The binding site on the anti-sigma factor antagonist from Bacillota posed a problem of mixed chemistry. Its helices exposed leucine, methionine, phenylalanine and isoleucine side chains, and among and around these lay serines and charged residues of both signs. A binder had to cover the nonpolar surface while leaving the polar groups either in water or suitably paired.

The target had the sequence: MKIDVKQENGIFVVDLEGRMDTNTSPEFQKEMETYYSQEGFKMVLDFDKLDFVSSAGLRVLLLIQKKSKALNGSLVIKNVKPEIQEVFDMTGFSDILTIE

The starting design, a helical minibinder of 88 residues, had the sequence: SIIDDIKVILGLAEGVSALGAKAEKLRKKGKREDARRLIDENAERILVEFLEENRDISPSLRRYLKVVHKRMIDLVFKRVLGIGPEEQ

The predicted pose of the binder on its target:
């Protein structure tokens, strides 16, 4: 999985490419931990090039969402493909994530 | 809470995923019918055992797990065997 992080106007914009699965989620979590550890962080995850999310990937997204709430930050997910949207709907993530 | 409910749903998804991984190993060995049989024979057991291990969940969440389990199993068939929901 490719991870590209830019900071624009105080917002971390994260471009993801490939698969968020058991093999790639630990690296994704470790990378994101450098950004969601500060009070008031704002993060946008761009899913335009992300083709798959497993339960391991979903648990990392849950961690980021919980951290955003605890630190008064924000998490927005953009450009979710239909197959991943179905996974979010089935698991209830659509009720807690901000998806644009 | 919604977060607690999501954690429960993810627990079921992990069980179904493990079944899918075992089936995929069989398919990669050219044992496609064994892979299909493995999914067919274990899909219901995974749900029943999960519900027995999680007796303290709300009745509404319990009903939801029964519904979504079928969708999860349909996705495993599709990912492992290329079979859509209408072909099951």

All structures and outcomes described here came from computational prediction, and none was measured in the laboratory. In the starting complex, the binder's first helix laid Ile2, Ile3, Ile6, Ile9 and Leu10 against a target surface that included Leu58, Leu62, Thr91, Phe93 and Ile96. Its third helix gathered Tyr64, Val68, Arg71 and Leu75 around target Met90. Every replacement was made in the binder, and each mutant was compared with the template, meaning the best design up to that point.

The mutant with phenylalanine in place of Leu10, in the first helix, ranked lower than the starting design and was set aside. The leucine had rested against target Leu58, Arg59, Thr91 and Phe93. With phenylalanine the binder sat differently, and the ring kept Leu58 and Thr91 but exchanged the others for target Ser54, Ser55 and Val87. The shift suggested that the original space could not accommodate a larger, rigid side chain.

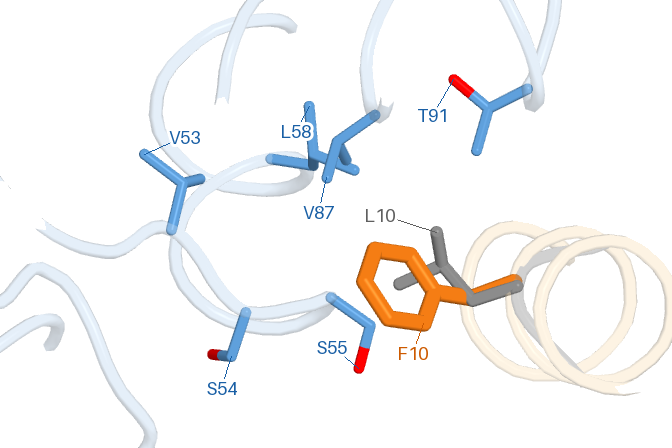
Phenylalanine (orange) in place of Leu10 (gray), with the old binder superposed on the new pose and target Val53, Ser54, Ser55, Leu58, Val87 and Thr91 in blue. These views use one predicted model apiece and draw its polar contacts as dashes; the discussion ignores those that don't recur across predictions.

Isoleucine in place of Arg71, in the third helix, was predicted to be very harmful and was not kept. The arginine had formed a salt bridge with target Glu86 while lying against target Met90. The mutant could not be placed reliably on the target, so there were no new contacts from which to read a cause.

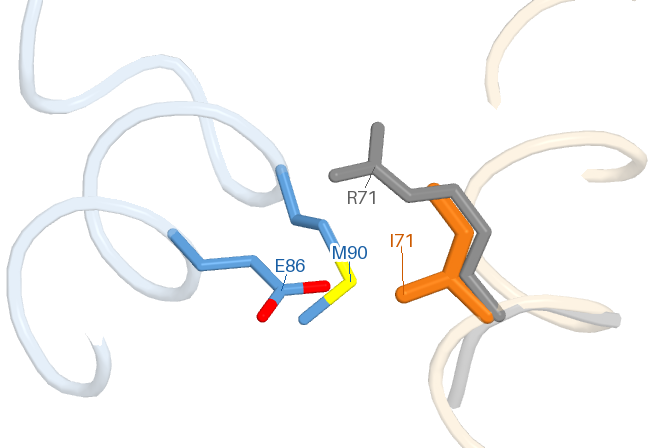
Isoleucine in place of Arg71, with the mutant superposed on the earlier design's pose beside target Glu86 and Met90.

With aspartate in place of Gly11, in the first helix, the design ranked about level with the template, which was retained. The glycine had only grazed target Arg59, whereas the aspartate formed a salt bridge with it. Binder Glu14 already paired with that arginine, so another carboxylate may have had little to add.

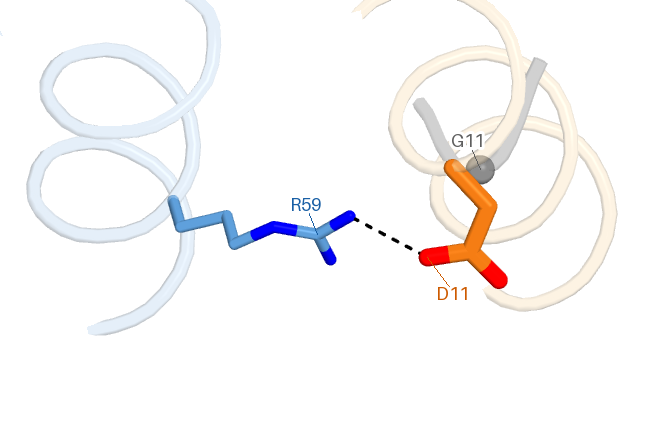
Aspartate in place of Gly11, shown with target Arg59.

Aspartate in place of Glu14, one turn further along, was computed to be favorable, and this mutant became the template. Both acids formed a salt bridge with target Arg59, but the aspartate also hydrogen-bonded to target Ser55, which the glutamate had simply leaned on. Being shorter by one methylene, it probably held its carboxylate where both partners could use it. Elsewhere, the backbone of binder Leu10 gained a hydrogen bond to Arg59, binder Glu24 paired with target Arg19, and binder Met72 met target Met90, although Leu10 drew away from target Thr91.

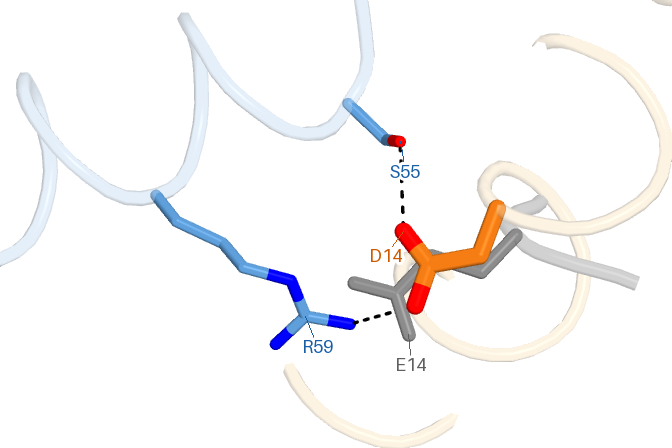
Aspartate in place of Glu14, shown with target Ser55 and Arg59.

The mutant carrying arginine in place of Asp40, in the second helix, scored above the template and succeeded it. Neither side chain made a lasting contact with the target. Binder Leu10 regained target Thr91 and binder Arg79 reached target Glu83, while the recent Leu10 hydrogen bond and Glu24 salt bridge disappeared, as did the contact of binder Leu75 with target Met90. These scattered changes did not explain the improvement.

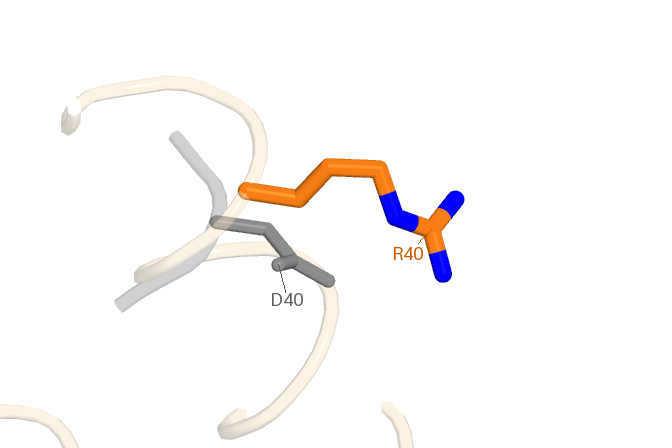
Arginine in place of Asp40, with no target residue near enough to be drawn.

On this template, isoleucine in place of Arg71 ranked far lower and was discarded. Here the arginine had touched target Met90 without pairing with target Glu86, and the isoleucine also touched Met90, so loss of that salt bridge could not account for the result. Contacts were lost elsewhere, between binder Leu10 and target Thr91, and from binder Leu75 and Arg79 to target Glu83. The β-branched side chain may have disturbed how the third helix sat on the target.

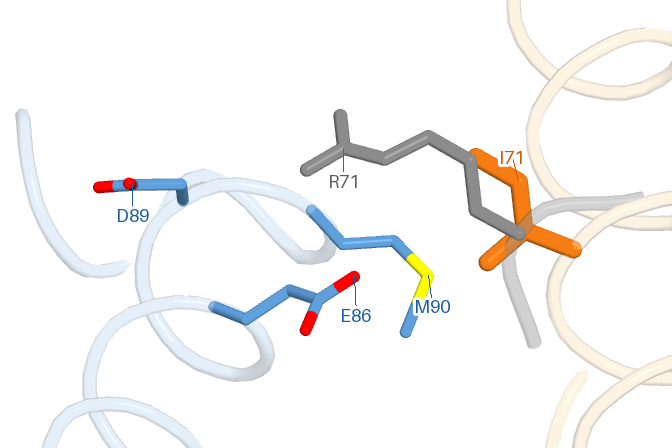
Isoleucine in place of Arg71, shown with target Glu86, Asp89 and Met90.

Leucine in place of Ile3, near the start of the first helix, was predicted to be harmless, but brought no gain and was not adopted. The isoleucine had lain against target Ile96, while the leucine only brushed target Leu62. Among other shifts, binder Leu75 gained target Glu86 and Met90, and binder Arg79 lost target Glu83. This end of the helix appeared to tolerate either isomer.

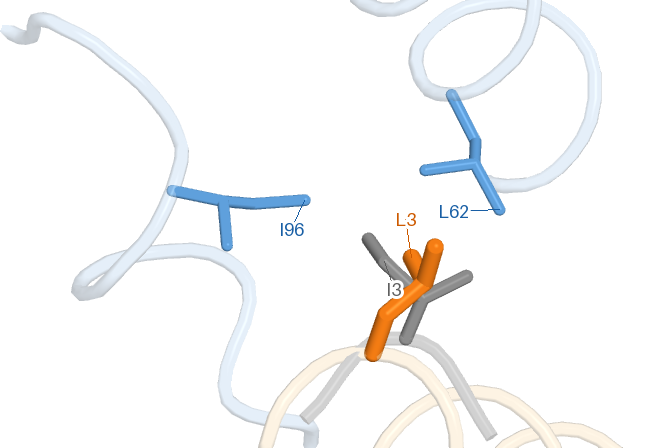
Leucine in place of Ile3, shown with target Leu62 and Ile96.

Aspartate in place of Ser17, in the first helix, was predicted to be helpful, and it joined Asp14 and Arg40 in the template. The serine had made no persistent contact. The aspartate settled against target Ser54 and hydrogen-bonded to both the backbone and the side chain of target Ser55. These serines lay where a loop entered a helix, a place where backbone amides often lack partners, and a carboxylate probably suited it for that reason. Binder Glu24 also recovered its salt bridge with target Arg19, while binder Arg79 left target Glu83 and came near the like charge of Arg19.

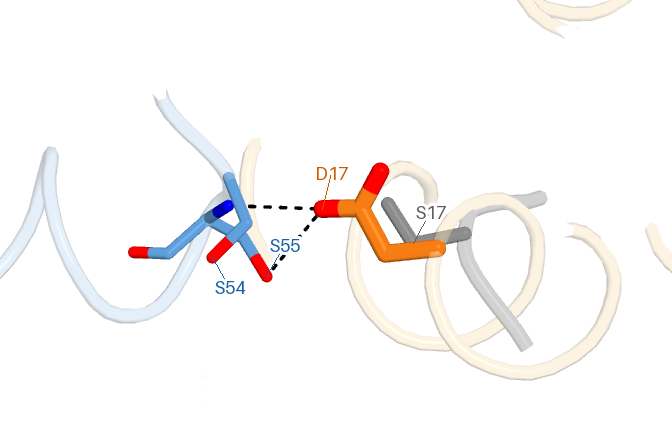
Aspartate in place of Ser17, shown with target Ser54 and Ser55.

Methionine in place of Arg79, in the third helix, left the ranking essentially unchanged, and the template stood. The methionine kept the contact with target Phe52, added one with target Glu83 and removed a positive charge from beside target Arg19. Binder Lys78 gained a salt bridge with Glu83, but binder Glu24 lost its own with Arg19 and binder Leu75 left target Met90, so gains and losses may have cancelled.

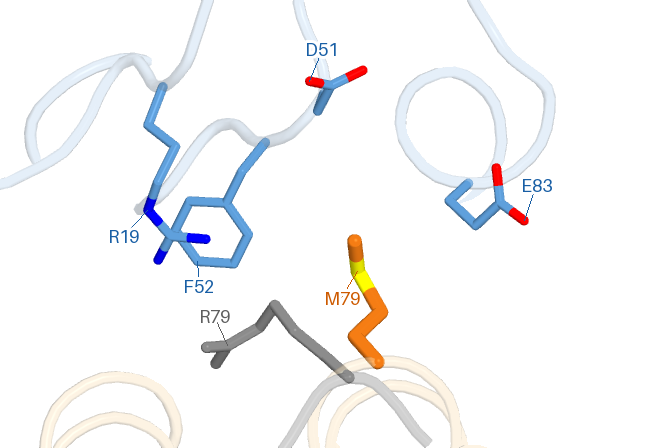
Methionine in place of Arg79, shown with target Arg19, Asp51, Phe52 and Glu83.

The mutant with isoleucine in place of Val68, also in the third helix, scored alongside the template and was not carried forward. Both residues pressed against target Met90, and the extra carbon found no new partner. Binder Leu75 lost its contact with Met90, while binder Lys78 paired with target Glu83.

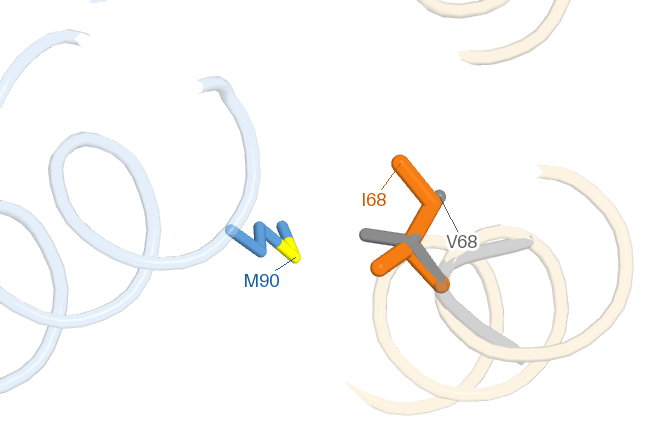
Isoleucine in place of Val68, shown with target Met90.

Methionine in place of Leu75 was computed to be neutral, so leucine stayed at this third-helix position. The longer side chain preserved the contacts with target Glu86 and Met90 and extended to target Val87. Any benefit of that reach may have been offset by the cost of ordering a more flexible residue.

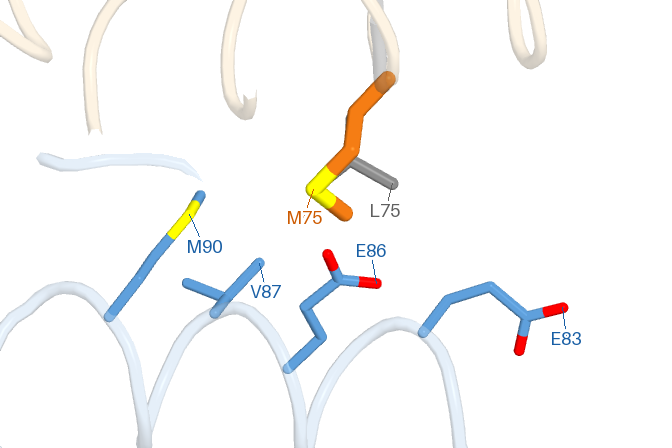
Methionine in place of Leu75, shown with target Glu83, Glu86, Val87 and Met90.

With leucine in place of Glu24, late in the first helix, the mutant ranked about the same as the template and did not displace it. The salt bridge with target Arg19 gave way to a glancing contact. That ion pair had come and gone in earlier mutants, and it probably contributed little.

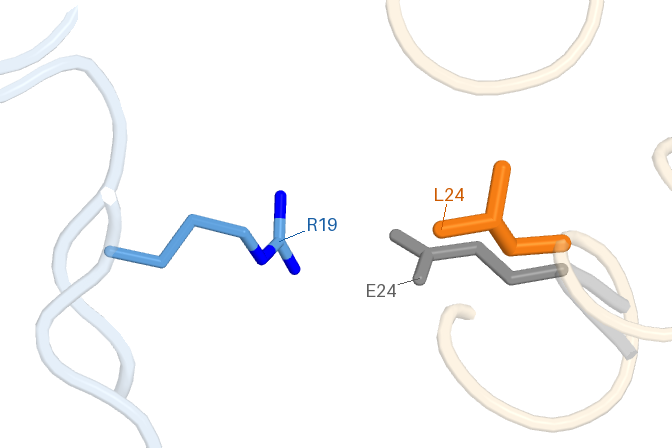
Leucine in place of Glu24, shown with target Arg19.

Glutamate in place of Arg71 was predicted to be harmless, though the template kept its arginine. Reversing the charge removed the salt bridge with target Glu86 but preserved the contact with target Met90. Taken with the two isoleucine mutants, this suggested that the position needed no positive charge. Arginine and glutamate both have a flexible stem, unbranched at the β-carbon, and a polar tip, and either feature might explain their advantage over isoleucine.

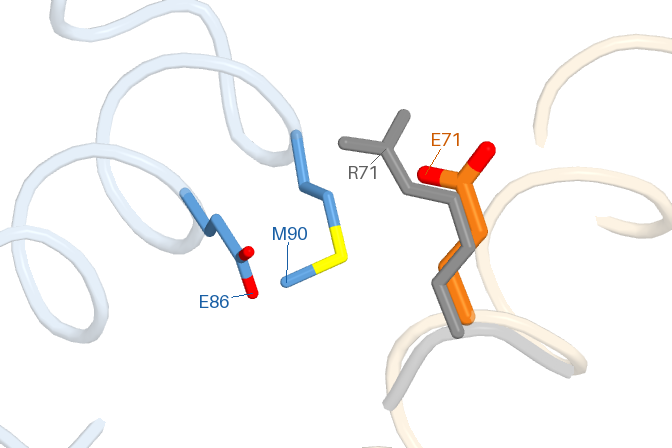
Glutamate in place of Arg71, shown with target Glu86 and Met90.

Valine in place of Asp17 scored far below the template and was rejected. The aspartate's hydrogen bonds to target Ser55 and its contact with target Ser54 vanished, leaving the valine only just in reach of Ser55. Binder Glu24 also lost target Arg19, while binder Arg79 paired with target Glu83. Since a valine side chain cannot accept hydrogen bonds, the result supported the inference that these bonds gave Asp17 its value.

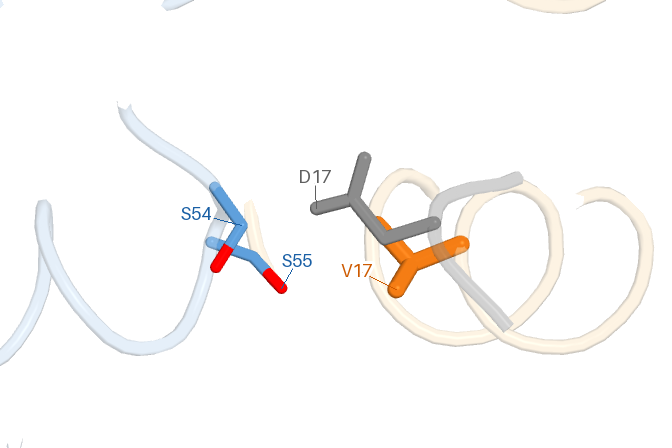
Valine in place of Asp17, shown with target Ser54 and Ser55.

For glutamate in place of Asp4, early in the first helix, the computed effect was negligible, and the template was unchanged. Neither acid engaged the target consistently, and the charge was conserved. Binder Lys78 again paired with target Glu83, without evident benefit.

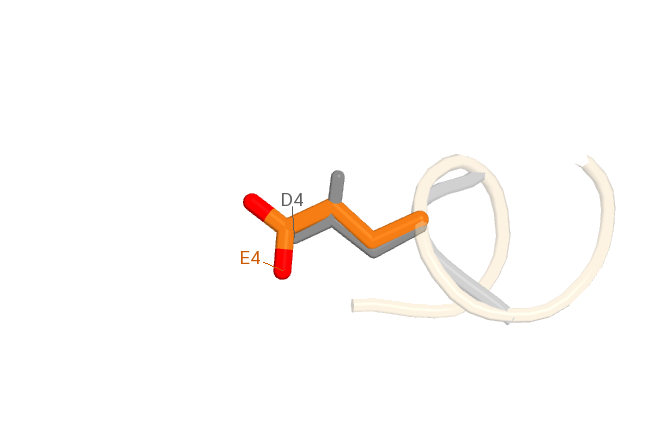
Glutamate in place of Asp4, with no target residue near enough to be drawn.

Glycine in place of Lys7, in the same helix, ranked on a par with the template and was not taken up. The lysine had stood near the like charge of target Lys66, whereas the glycine had no regular partner, and binder Lys78 once more paired with target Glu83. Either the repulsion was weak, or its relief may have been balanced by glycine's poor helix propensity.

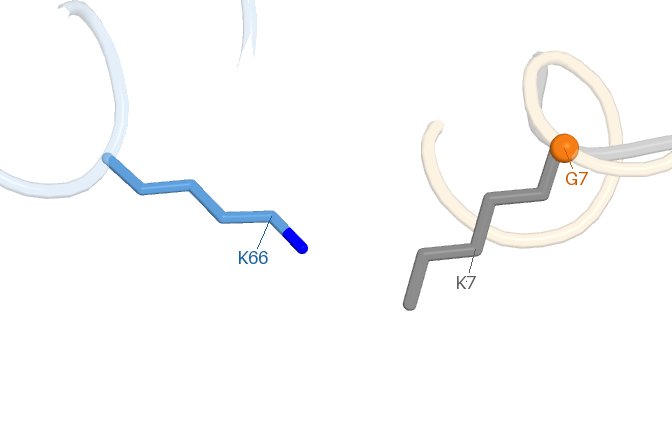
Glycine in place of Lys7, shown with target Lys66.

The best design overall carried aspartate in place of Glu14, aspartate in place of Ser17 and arginine in place of Asp40. It ranked far higher than the starting design, and its interface was predicted with confidence.

Its sequence was: SIIDDIKVILGLADGVDALGAKAEKLRKKGKREDARRLIRENAERILVEFLEENRDISPSLRRYLKVVHKRMIDLVFKRVLGIGPEEQ

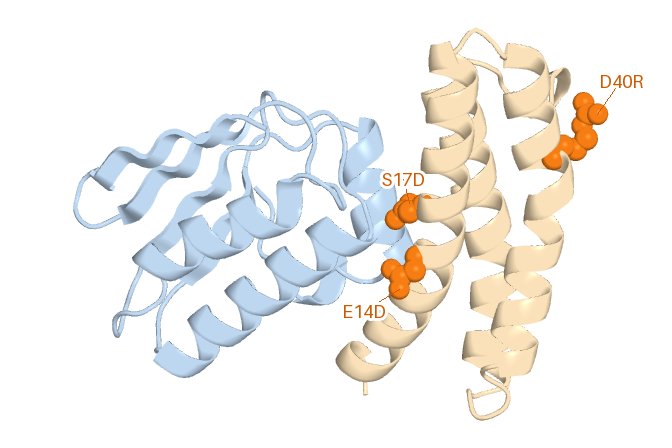
The whole final complex, with the target in pale blue, the binder in pale orange and the side chains that differ from the start as orange spheres.

Taken together, the predictions favored a binder whose first helix covered the target's nonpolar surface with aliphatic side chains at positions 3, 6, 9 and 10, with leucine preferred to phenylalanine at 10. Further along that helix they favored short carboxylates, Asp14 to bridge target Ser55 and Arg59, and Asp17 to meet target Ser54 and Ser55. On the third helix, Tyr64, Val68, Arg71, Met72 and Leu75 enclosed target Met90, with similar nonpolar residues tolerated at 68 and 75 and a long polar residue of either charge at 71. Arginine was preferred to aspartate at binder position 40 for reasons the contacts left open, while adding peripheral salt bridges or removing like-charge neighbors made little difference. The choices the predictions argued against were an aromatic ring at binder position 10 and a β-branched nonpolar side chain at 17 or 71.